User: How does a small helical binder grip a surface of strands and loops where oily side chains lie among acids and bases? Covering the oily ones pays, but burying a charge without a partner is costly. The target is a pentapeptide repeat-containing protein from Lactiplantibacillus.

Target sequence: MDQPRITPADLPAGQFNQILEDEDHLLDNCRISDETIPDTALVHPMFDHVSFENVTFTGRTFERLEITDAEFIKCDFSNCHFEKASLLRVQFKDCKMVGLDLTGAFLNNVSFDNDLLDLSMLCDMKLKATHFNDCRLTDASVMNDRLTRVQFNRCDLDQVSFYQTALKNIDLSTCHFERLDLEAAMARGMSVNLYQAANLAAYFNGIHVK

Starting binder: MKTALELMRSLAARSGGALDEFLERFERAYDAGNHKALLDTLFEVAKAFSDGDDDIVDIADALKRESREERERRRR

In silico complex, binder last:
């Protein structure tokens, strides 16, 4: 898995509003800290070689957001609309993403570490080399997605919908769920632990586990 | 180091004609220096042509490098 090509300590301090003054809506080569960004919508904003720490994006709409070589630490993306975004070599650590909408996005070499993605919309996406580590995704929608080299490690997936998402080669055995929404044919080739297998047998076949 | 245009032409050559329309759009945007149109075209290729994902990343990286070098030249 490829990491962001930045050294955050070497990035000069910047301010998010610089993106509004740039003719291309580009924010590059800077470190942003401790901001609540302006309440404005942008179409096709671009973040390139940036680090964000403790920044609040809550409720913003950045359709077709493009992010390359970036990290986000302790940021809040709750209820943001990032439809059709493109993310390449991006890290999210200790972030809130409750209700984040990434519908139609393309993710390549992206990691989510200790993030809250409850109720997020991760639909109609293409995810490649993307890892979710120690994340909560309760009630999230992971529907109609193409997953290639995607990992869920120690995640809470309870009530997640994987409707129309093939789970071949996806290992959920370290995760927690009581109920999932998925299709039996699309579950072929997934890996689960014994507790999960019993739950799925009840779900698919009405088998009572004692 | 290959330019974004050289990389895009190489990908299109391997596509058996599937990317010819996209290549034409990419070439026009490249000649015009329209970086947003270049990225838009590249994302459409990414959604339509799954076999070239690694090449698409290389093209995107080349576009970003070329744009950065151009912006640096304008600042000096």
């Amino acid at each position: 898995m490829d990491q962001p090509r930045i050294t955050p300590a070497d990035l000069p301090a910047g301010q998010f509003n610089q993106i509004l003054e740039d003719e291309d809506h580009l924010l590059d080569n800077c470190r942003i800290s401790d901001e609540t960004i302006p309440d404005t919508a942008l179409v096709h904003p671009m973040f390139d070689h940036v680090s964000f720490e403790n920044v609040t994006f809550t409720g913003r709409t950045f359709e077709r957001l493009e992010i390359t070589d970036a990290e986000f630490i302790k940021c809040d993306f709750s209820n943001c609309h990032f439809e059709k975004a493109s993310l390449l070599r991006v890290q999210f650590k200790d972030c809130k993403m409750v209700g984040l909408d990434l519908t139609g996005a393309f993710l390549n070499n992206v990691s989510f570490d200790n993030d809250l993605l409850d109720l997020s919309m991760l639909c109609d996406m293409k995810l490649k080399a993307t890892h979710f580590n120690d994340c909560r995704l309760t009630d999230a929608s992971v529907m109609n997605d193409r997953l290639t080299r995607v990992q869920f490690n120690r995640c809470d997936l309870d009530q997640v919908s994987f409707y129309q998402t093939a789970l071949k080669n996806i290992d959920l055995s370290t995760c927690h769920f009581e109920r999932l929404d998925l299709e039996a044919a699309m579950a072929r080739g997934m890996s689960v632990n014994l507790y999960q297998a019993a739950n799925l047998a009840a779900y698919f076949n009405g088998i009572h586990v004692k | 180091m290959k330019t974004a245009l050289e990389l895009m032409r190489s990908l299109a050559a391997r596509s058996g004609g599937a990317l010819d329309e996209f290549l034409e759009r990419f070439e026009r945007a490249y000649d015009a220096g329209n970086h947003k149109a270049l990225l838009d075209t590249l994302f459409e290729v990414a959604k339509a042509f799954s076999d070239g994902d690694d090449d698409i990343v290389d093209i995107a990286d080349a576009l970003k490098r070329e744009s950065r070098e151009e912006r640096e030249r304008r600042r000096r």

Model: All structures and binding outcomes here are predictions from modelled complexes, not measurements. The starting binder has no reliable docked position. Each step mutates the working design, the best so far, and is compared with it.

User: Would you expect F43L to destabilise the complex?

Model: Yes, it is likely destabilised. The mutation trades an aromatic ring in binder helix 3 for a smaller, branched side chain. Neither version docks convincingly, so contacts cannot explain the loss.

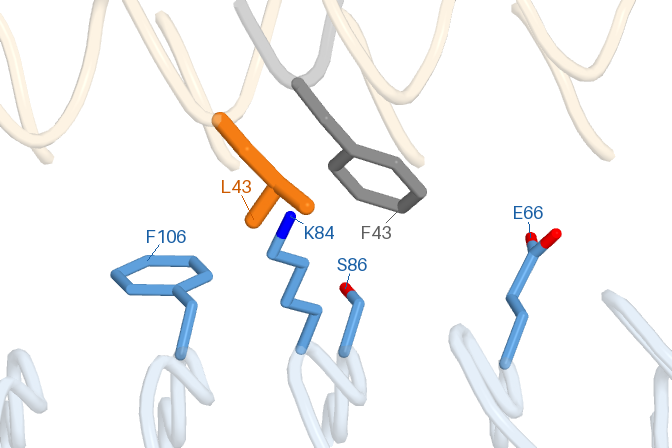
F43L near target E66, K84, S86 and F106, with the old side chain gray, the new one orange and target residues blue. The close-ups each come from a single predicted structure, whose polar contacts are dashed; the text follows the consensus of the predictions, so the two can differ.

User: What does D61A/R71M do to affinity?

Model: It lowers predicted affinity. Helix 4 gives up an acid and a base, but the placement remains too uncertain to say why that matters.

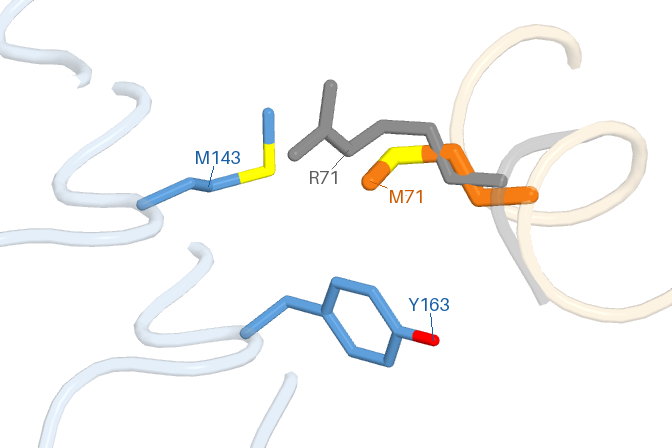
R71M near target M143 and Y163, with the old binder overlaid on the new pose.

User: Does binding get worse or better with S50F/R71N?

Model: Worse, most likely. The loop after helix 3 gains a ring and helix 4 loses a charge, again without a trustworthy pose to interpret.

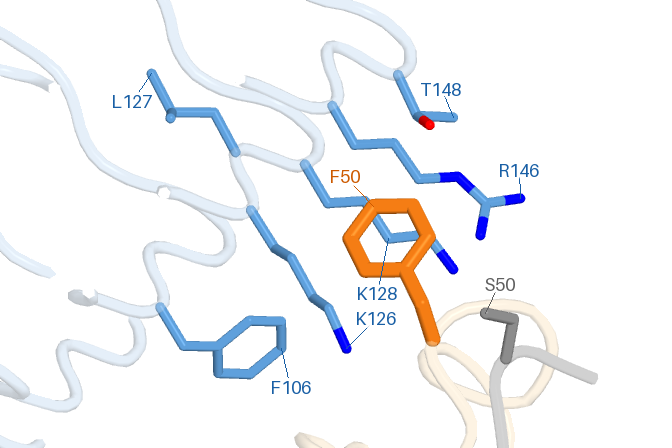
S50F near target F106, K126, K128 and R146.

User: Would F43L/D54L destabilise the complex?

Model: Yes, it likely would. Pairing L43 with a leucine in place of an acid early in helix 4 leaves the docking unresolved. The starting binder remains the working design.

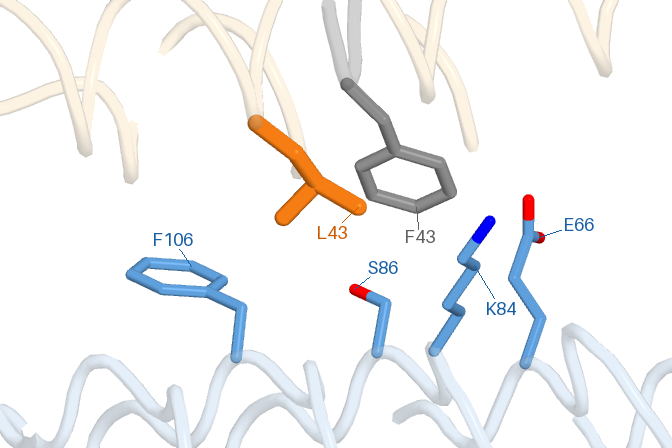
F43L near target E66, K84, S86 and F106.

User: How does H35Y/F43H affect affinity?

Model: It raises predicted affinity greatly, and a well-defined pose appears. On helix 3, Y35 rests against target M46 and H43 against target F106. Tyrosine offers methionine a broad ring, while histidine may suit the polar surroundings of F106. Neither mutation can take the credit alone, and both enter the working design.

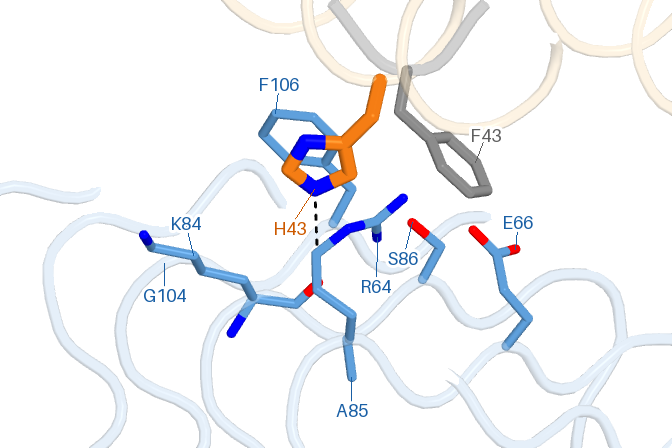
F43H among target R64, E66, K84, S86, G104 and F106.

User: Is binding worse or better with Y35R/R68N?

Model: Worse, most likely. R35 leaves target M46 for H44 and a salt bridge with E66, while the shorter, neutral N68 loses helix 4's salt bridge to target D48. The binder shifts, picking up some packing elsewhere but losing hydrogen bonds from K36 to target D24 and from A46 to target K126. The new contacts apparently do not repay the old.

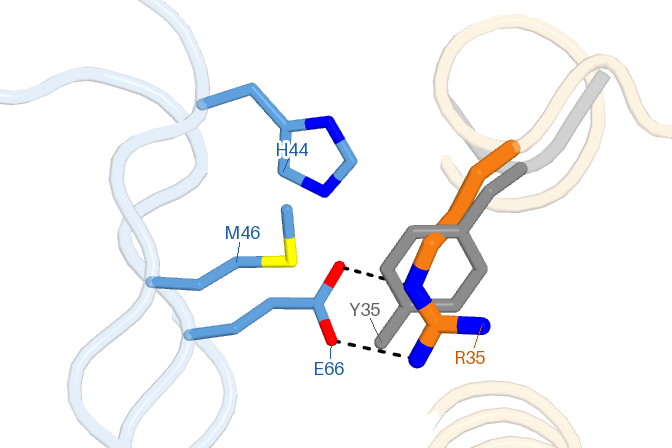
Y35R near target H44, M46 and E66, with the old binder overlaid on the new pose.

User: Would you expect K36L/D54E to destabilise the complex?

Model: Yes, severely, in the prediction, and no dependable pose survives. K36 lies against target D24 and H44 and donates a hydrogen bond to the D24 backbone, which leucine's side chain cannot do. D54 only grazes target K128, so I suspect the lysine matters more, though the pair prevents a firm verdict.

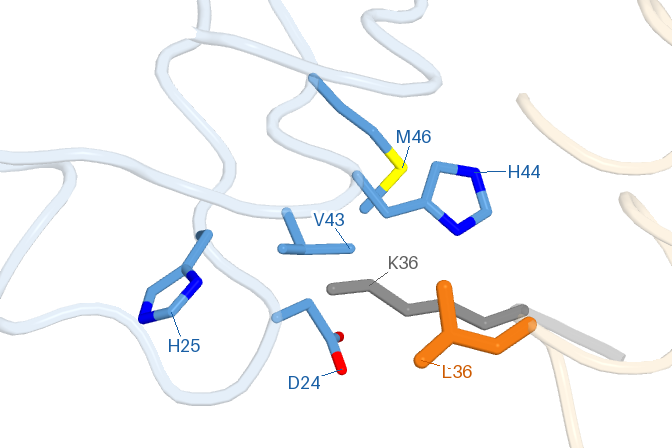
K36L near target D24, H25 and H44, with the variant overlaid on the earlier pose.

User: What does L39I do to affinity?

Model: It lowers predicted affinity sharply, and the docking becomes uncertain. L39, in helix 3, only brushes target H44, M46 and E66, so its contacts hardly explain this. Isoleucine branches closer to the backbone, which may disturb the helix or its fit.

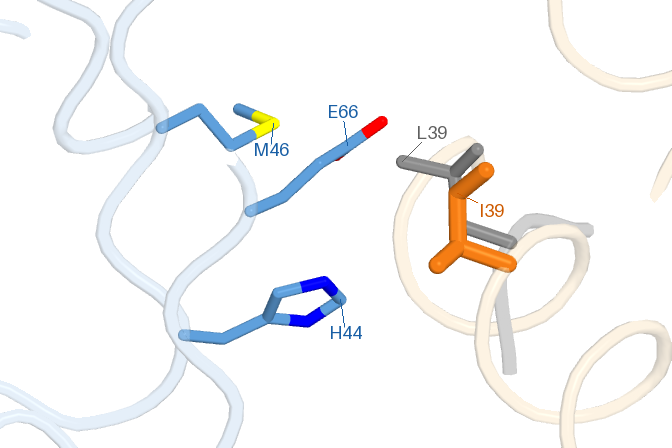
L39I near target H44, M46 and E66.

User: Does D53M/D61N make binding worse or better?

Model: Much worse, most likely, with no settled pose. In helix 4, D53 forms a salt bridge with target K126 and leans on K128, while D61 pairs with target R5 and R89. Both replacements are neutral, so lost charge pairing is a plausible cause, though their shares are unknown.

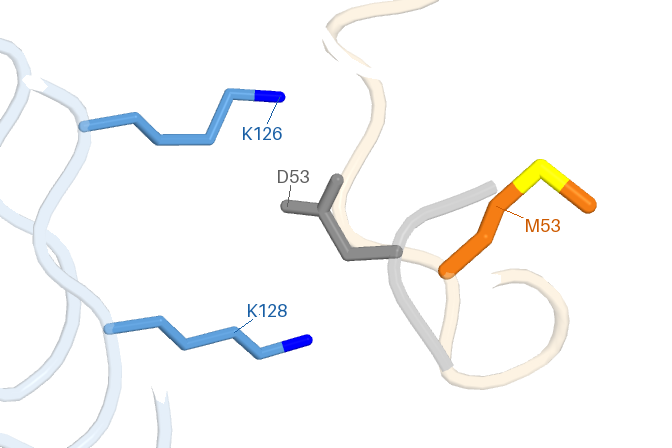
D53M near target K126 and K128, with the variant overlaid on the earlier pose.

User: Would K47F destabilise the complex?

Model: No, it is likely stabilised by a wide margin. K47, in helix 3, packs only against target F106. F47 spreads across target A105, F106, M125 and K126, and its backbone hydrogen-bonds to R146. The ring probably covers this oily patch better while removing a positive charge from a basic neighbourhood. Binder H43 trades its F106 contact for a hydrogen bond to the target G104 backbone, and binder D40 meets target H44. The working design takes F47.

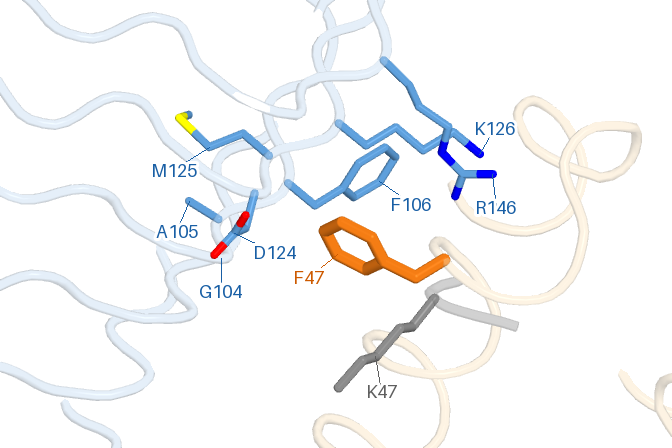
K47F near target A105, F106, M125, K126 and R146.

User: What does R75L do to affinity?

Model: Nothing meaningful; predicted affinity holds steady. Neither residue makes lasting target contact from this end of helix 4, although binder D40 slips off target H44. R75 stays.

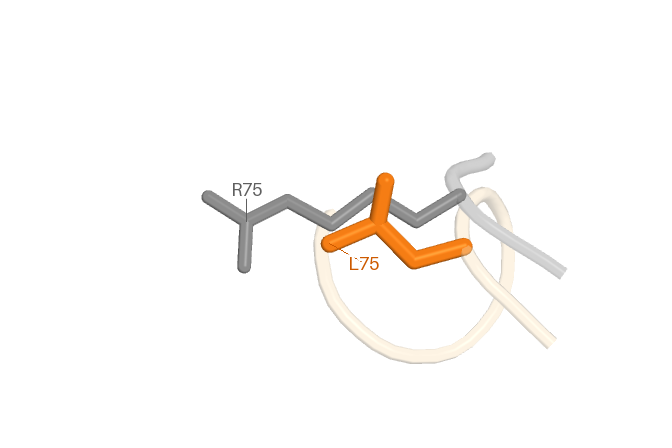
R75L, with no target residue close enough to draw.

User: Is binding worse or better with S50E/K64R?

Model: Better, most likely. In the binder's loop, S50 just skims target K126, whereas E50 forms salt bridges with K126 and R146. In helix 4, R64 keeps the lysine's packing and hydrogen bond to target T68, but sits near the like-charged target R89. Binder H43 also gains packing against the target's own R64, while D40 loses its against target H44. The glutamate looks the likelier contributor, but it is not isolated. Both mutations carry forward.

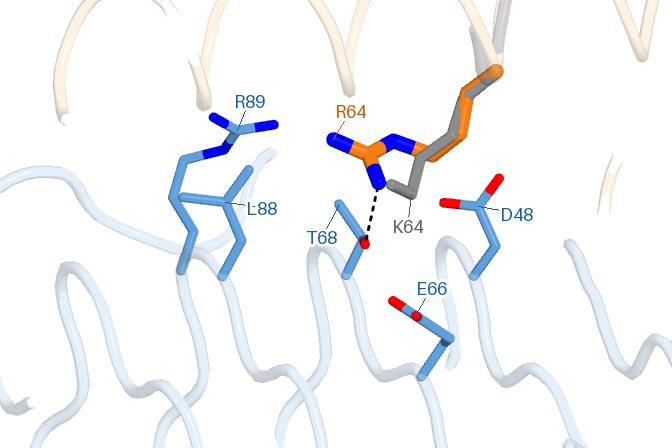
K64R near target D48, E66, T68, L88 and R89.

User: Would you expect V57S/R71V to destabilise the complex?

Model: Yes, it is likely destabilised. Both lie in helix 4. S57 keeps valine's contact with target L88 and adds a hydrogen bond to N108. V71, however, loses arginine's salt bridges to target D22 and D24 and its packing on L26. Binder D53 also loses a bridge to target K128. These losses may outweigh the new bond.

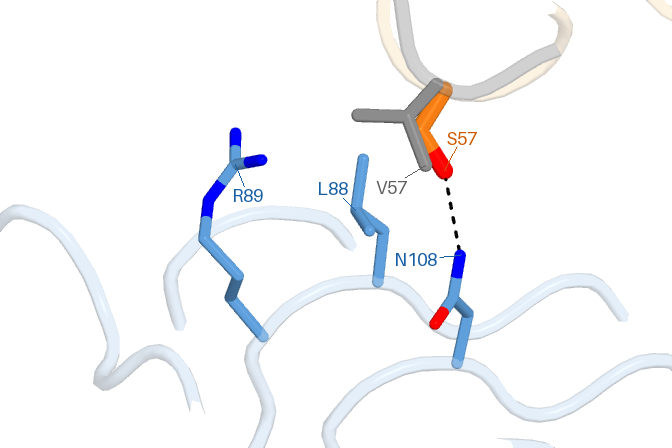
V57S near target L88, R89 and N108.

User: How does R25A affect affinity?

Model: It lowers predicted affinity, although neither residue holds any contact with the target from helix 2. Binder H43 loses packing on target R64, which binder D40 picks up, and binder R71 comes away from target L26. The effect may be indirect; the contacts do not settle it.

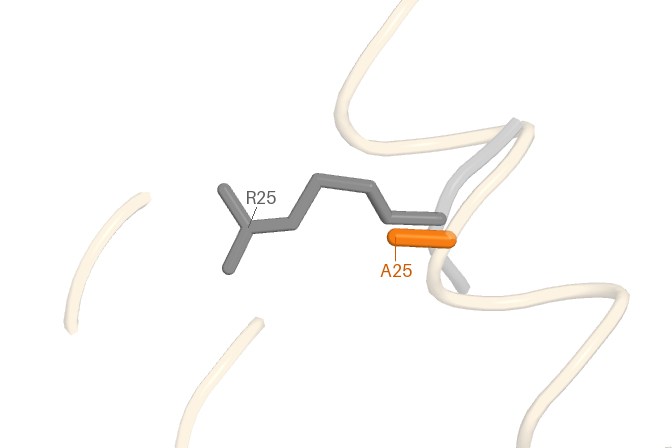
R25A, with no target residue close enough to draw.

User: Does binding get worse or better with E50D/D53Y?

Model: Worse, most likely. The shorter D50 still pairs with target K126 and R146. Y53, though, gives up aspartate's salt bridges to target K126 and K128 and hardly reaches K128. The F47 backbone also loses its bond to target R146. Removing an acid from this basic cluster is a plausible cause, but D50 may contribute.

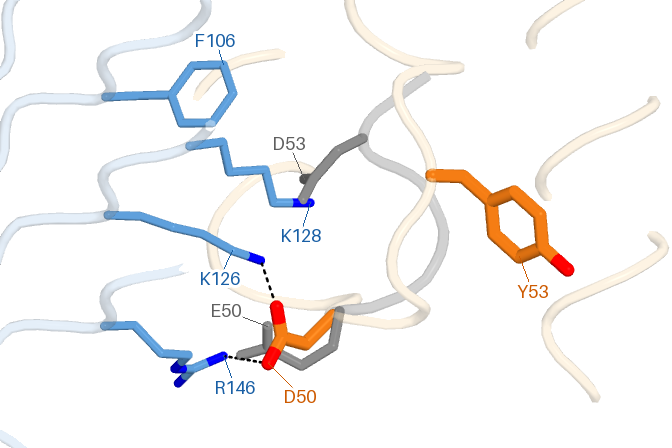
E50D/D53Y near target F106, K126, K128 and R146.

User: Would A46E/F47W destabilise the complex?

Model: Yes, it likely would. In helix 3, E46 keeps alanine's packing on target F106 and backbone bond to K126, but gains no salt bridge. W47 retains target M125 and K126 while losing A105, F106 and the bond to R146. Binder H43 swaps packing on target R64 and K84 for a hydrogen bond to E66. The larger side chains may fit this patch poorly.

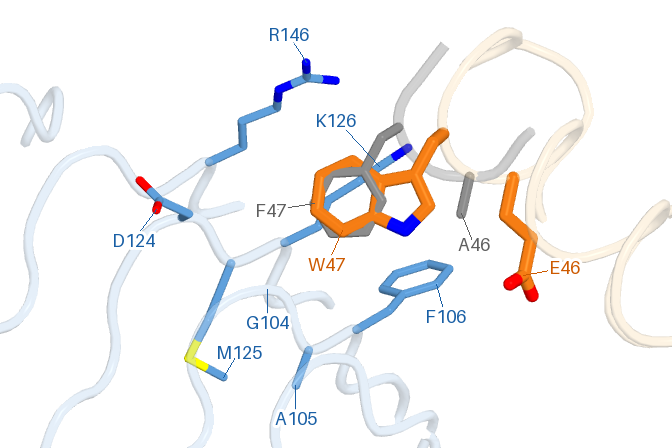
A46E/F47W near target A105, F106, M125, K126 and R146.

User: What does K36Q/E50D do to affinity?

Model: It lowers predicted affinity greatly. Q36 still touches target H44 but loses the packing and backbone hydrogen bond at D24. D50 keeps its bridges to target K126 and R146, and binder H43 leaves target R64. Both variants lacking K36 fare very badly, which points to the lysine, although each carries another mutation.

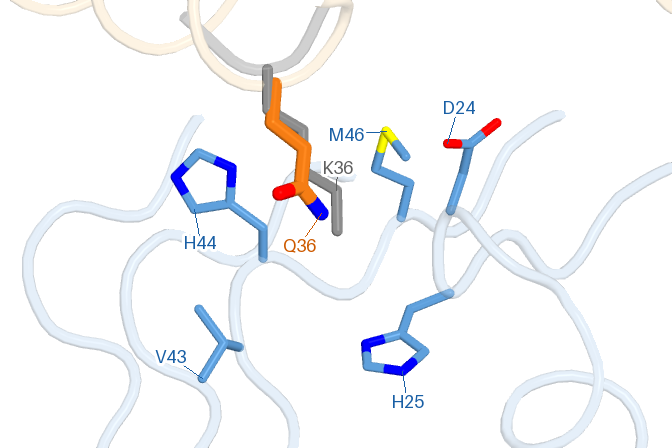
K36Q near target D24, H25 and H44.

User: Which design comes out best?

Model: The one carrying H35Y/F43H/K47F/S50E/K64R, with a confidently modelled interface and far better predicted binding than the start.

Final binder: MKTALELMRSLAARSGGALDEFLERFERAYDAGNYKALLDTLHEVAFAFEDGDDDIVDIADALRRESREERERRRR

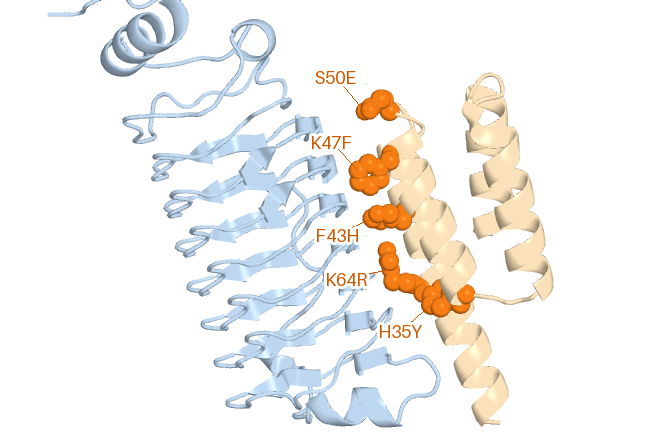
The final complex, with the target pale blue, the binder pale orange and side chains that differ from the start as orange spheres.

User: What does this target want from a binder?

Model: The predictions favor a compact hydrophobic contact surrounded by matched charges. On binder helix 3, F47 has the clearest support, covering target A105, F106 and M125 beside a small A46. Y35 covers target M46, L39 lies against H44 and E66, and H43 hydrogen-bonds to S86 and the G104 backbone. V57, on helix 4, covers target L88.

Binder acids face the target's bases: D40 at R64, E50 at K126 and R146, D53 at K126 and K128, and D61 at R5 and R89. Long, basic binder side chains face its acids: K36 at the D24 backbone, R68 at D48, R71 at D22 and D24, and R74 at E23. Binder R64 hydrogen-bonds to target T68.

The predictions disfavor isoleucine at binder position 39 and alanine at 25, even though 25 lies off the interface. On evidence from paired mutations, they also argue against enlarging 46 and 47 or removing the charges at 36, 53, 61, 68 and 71.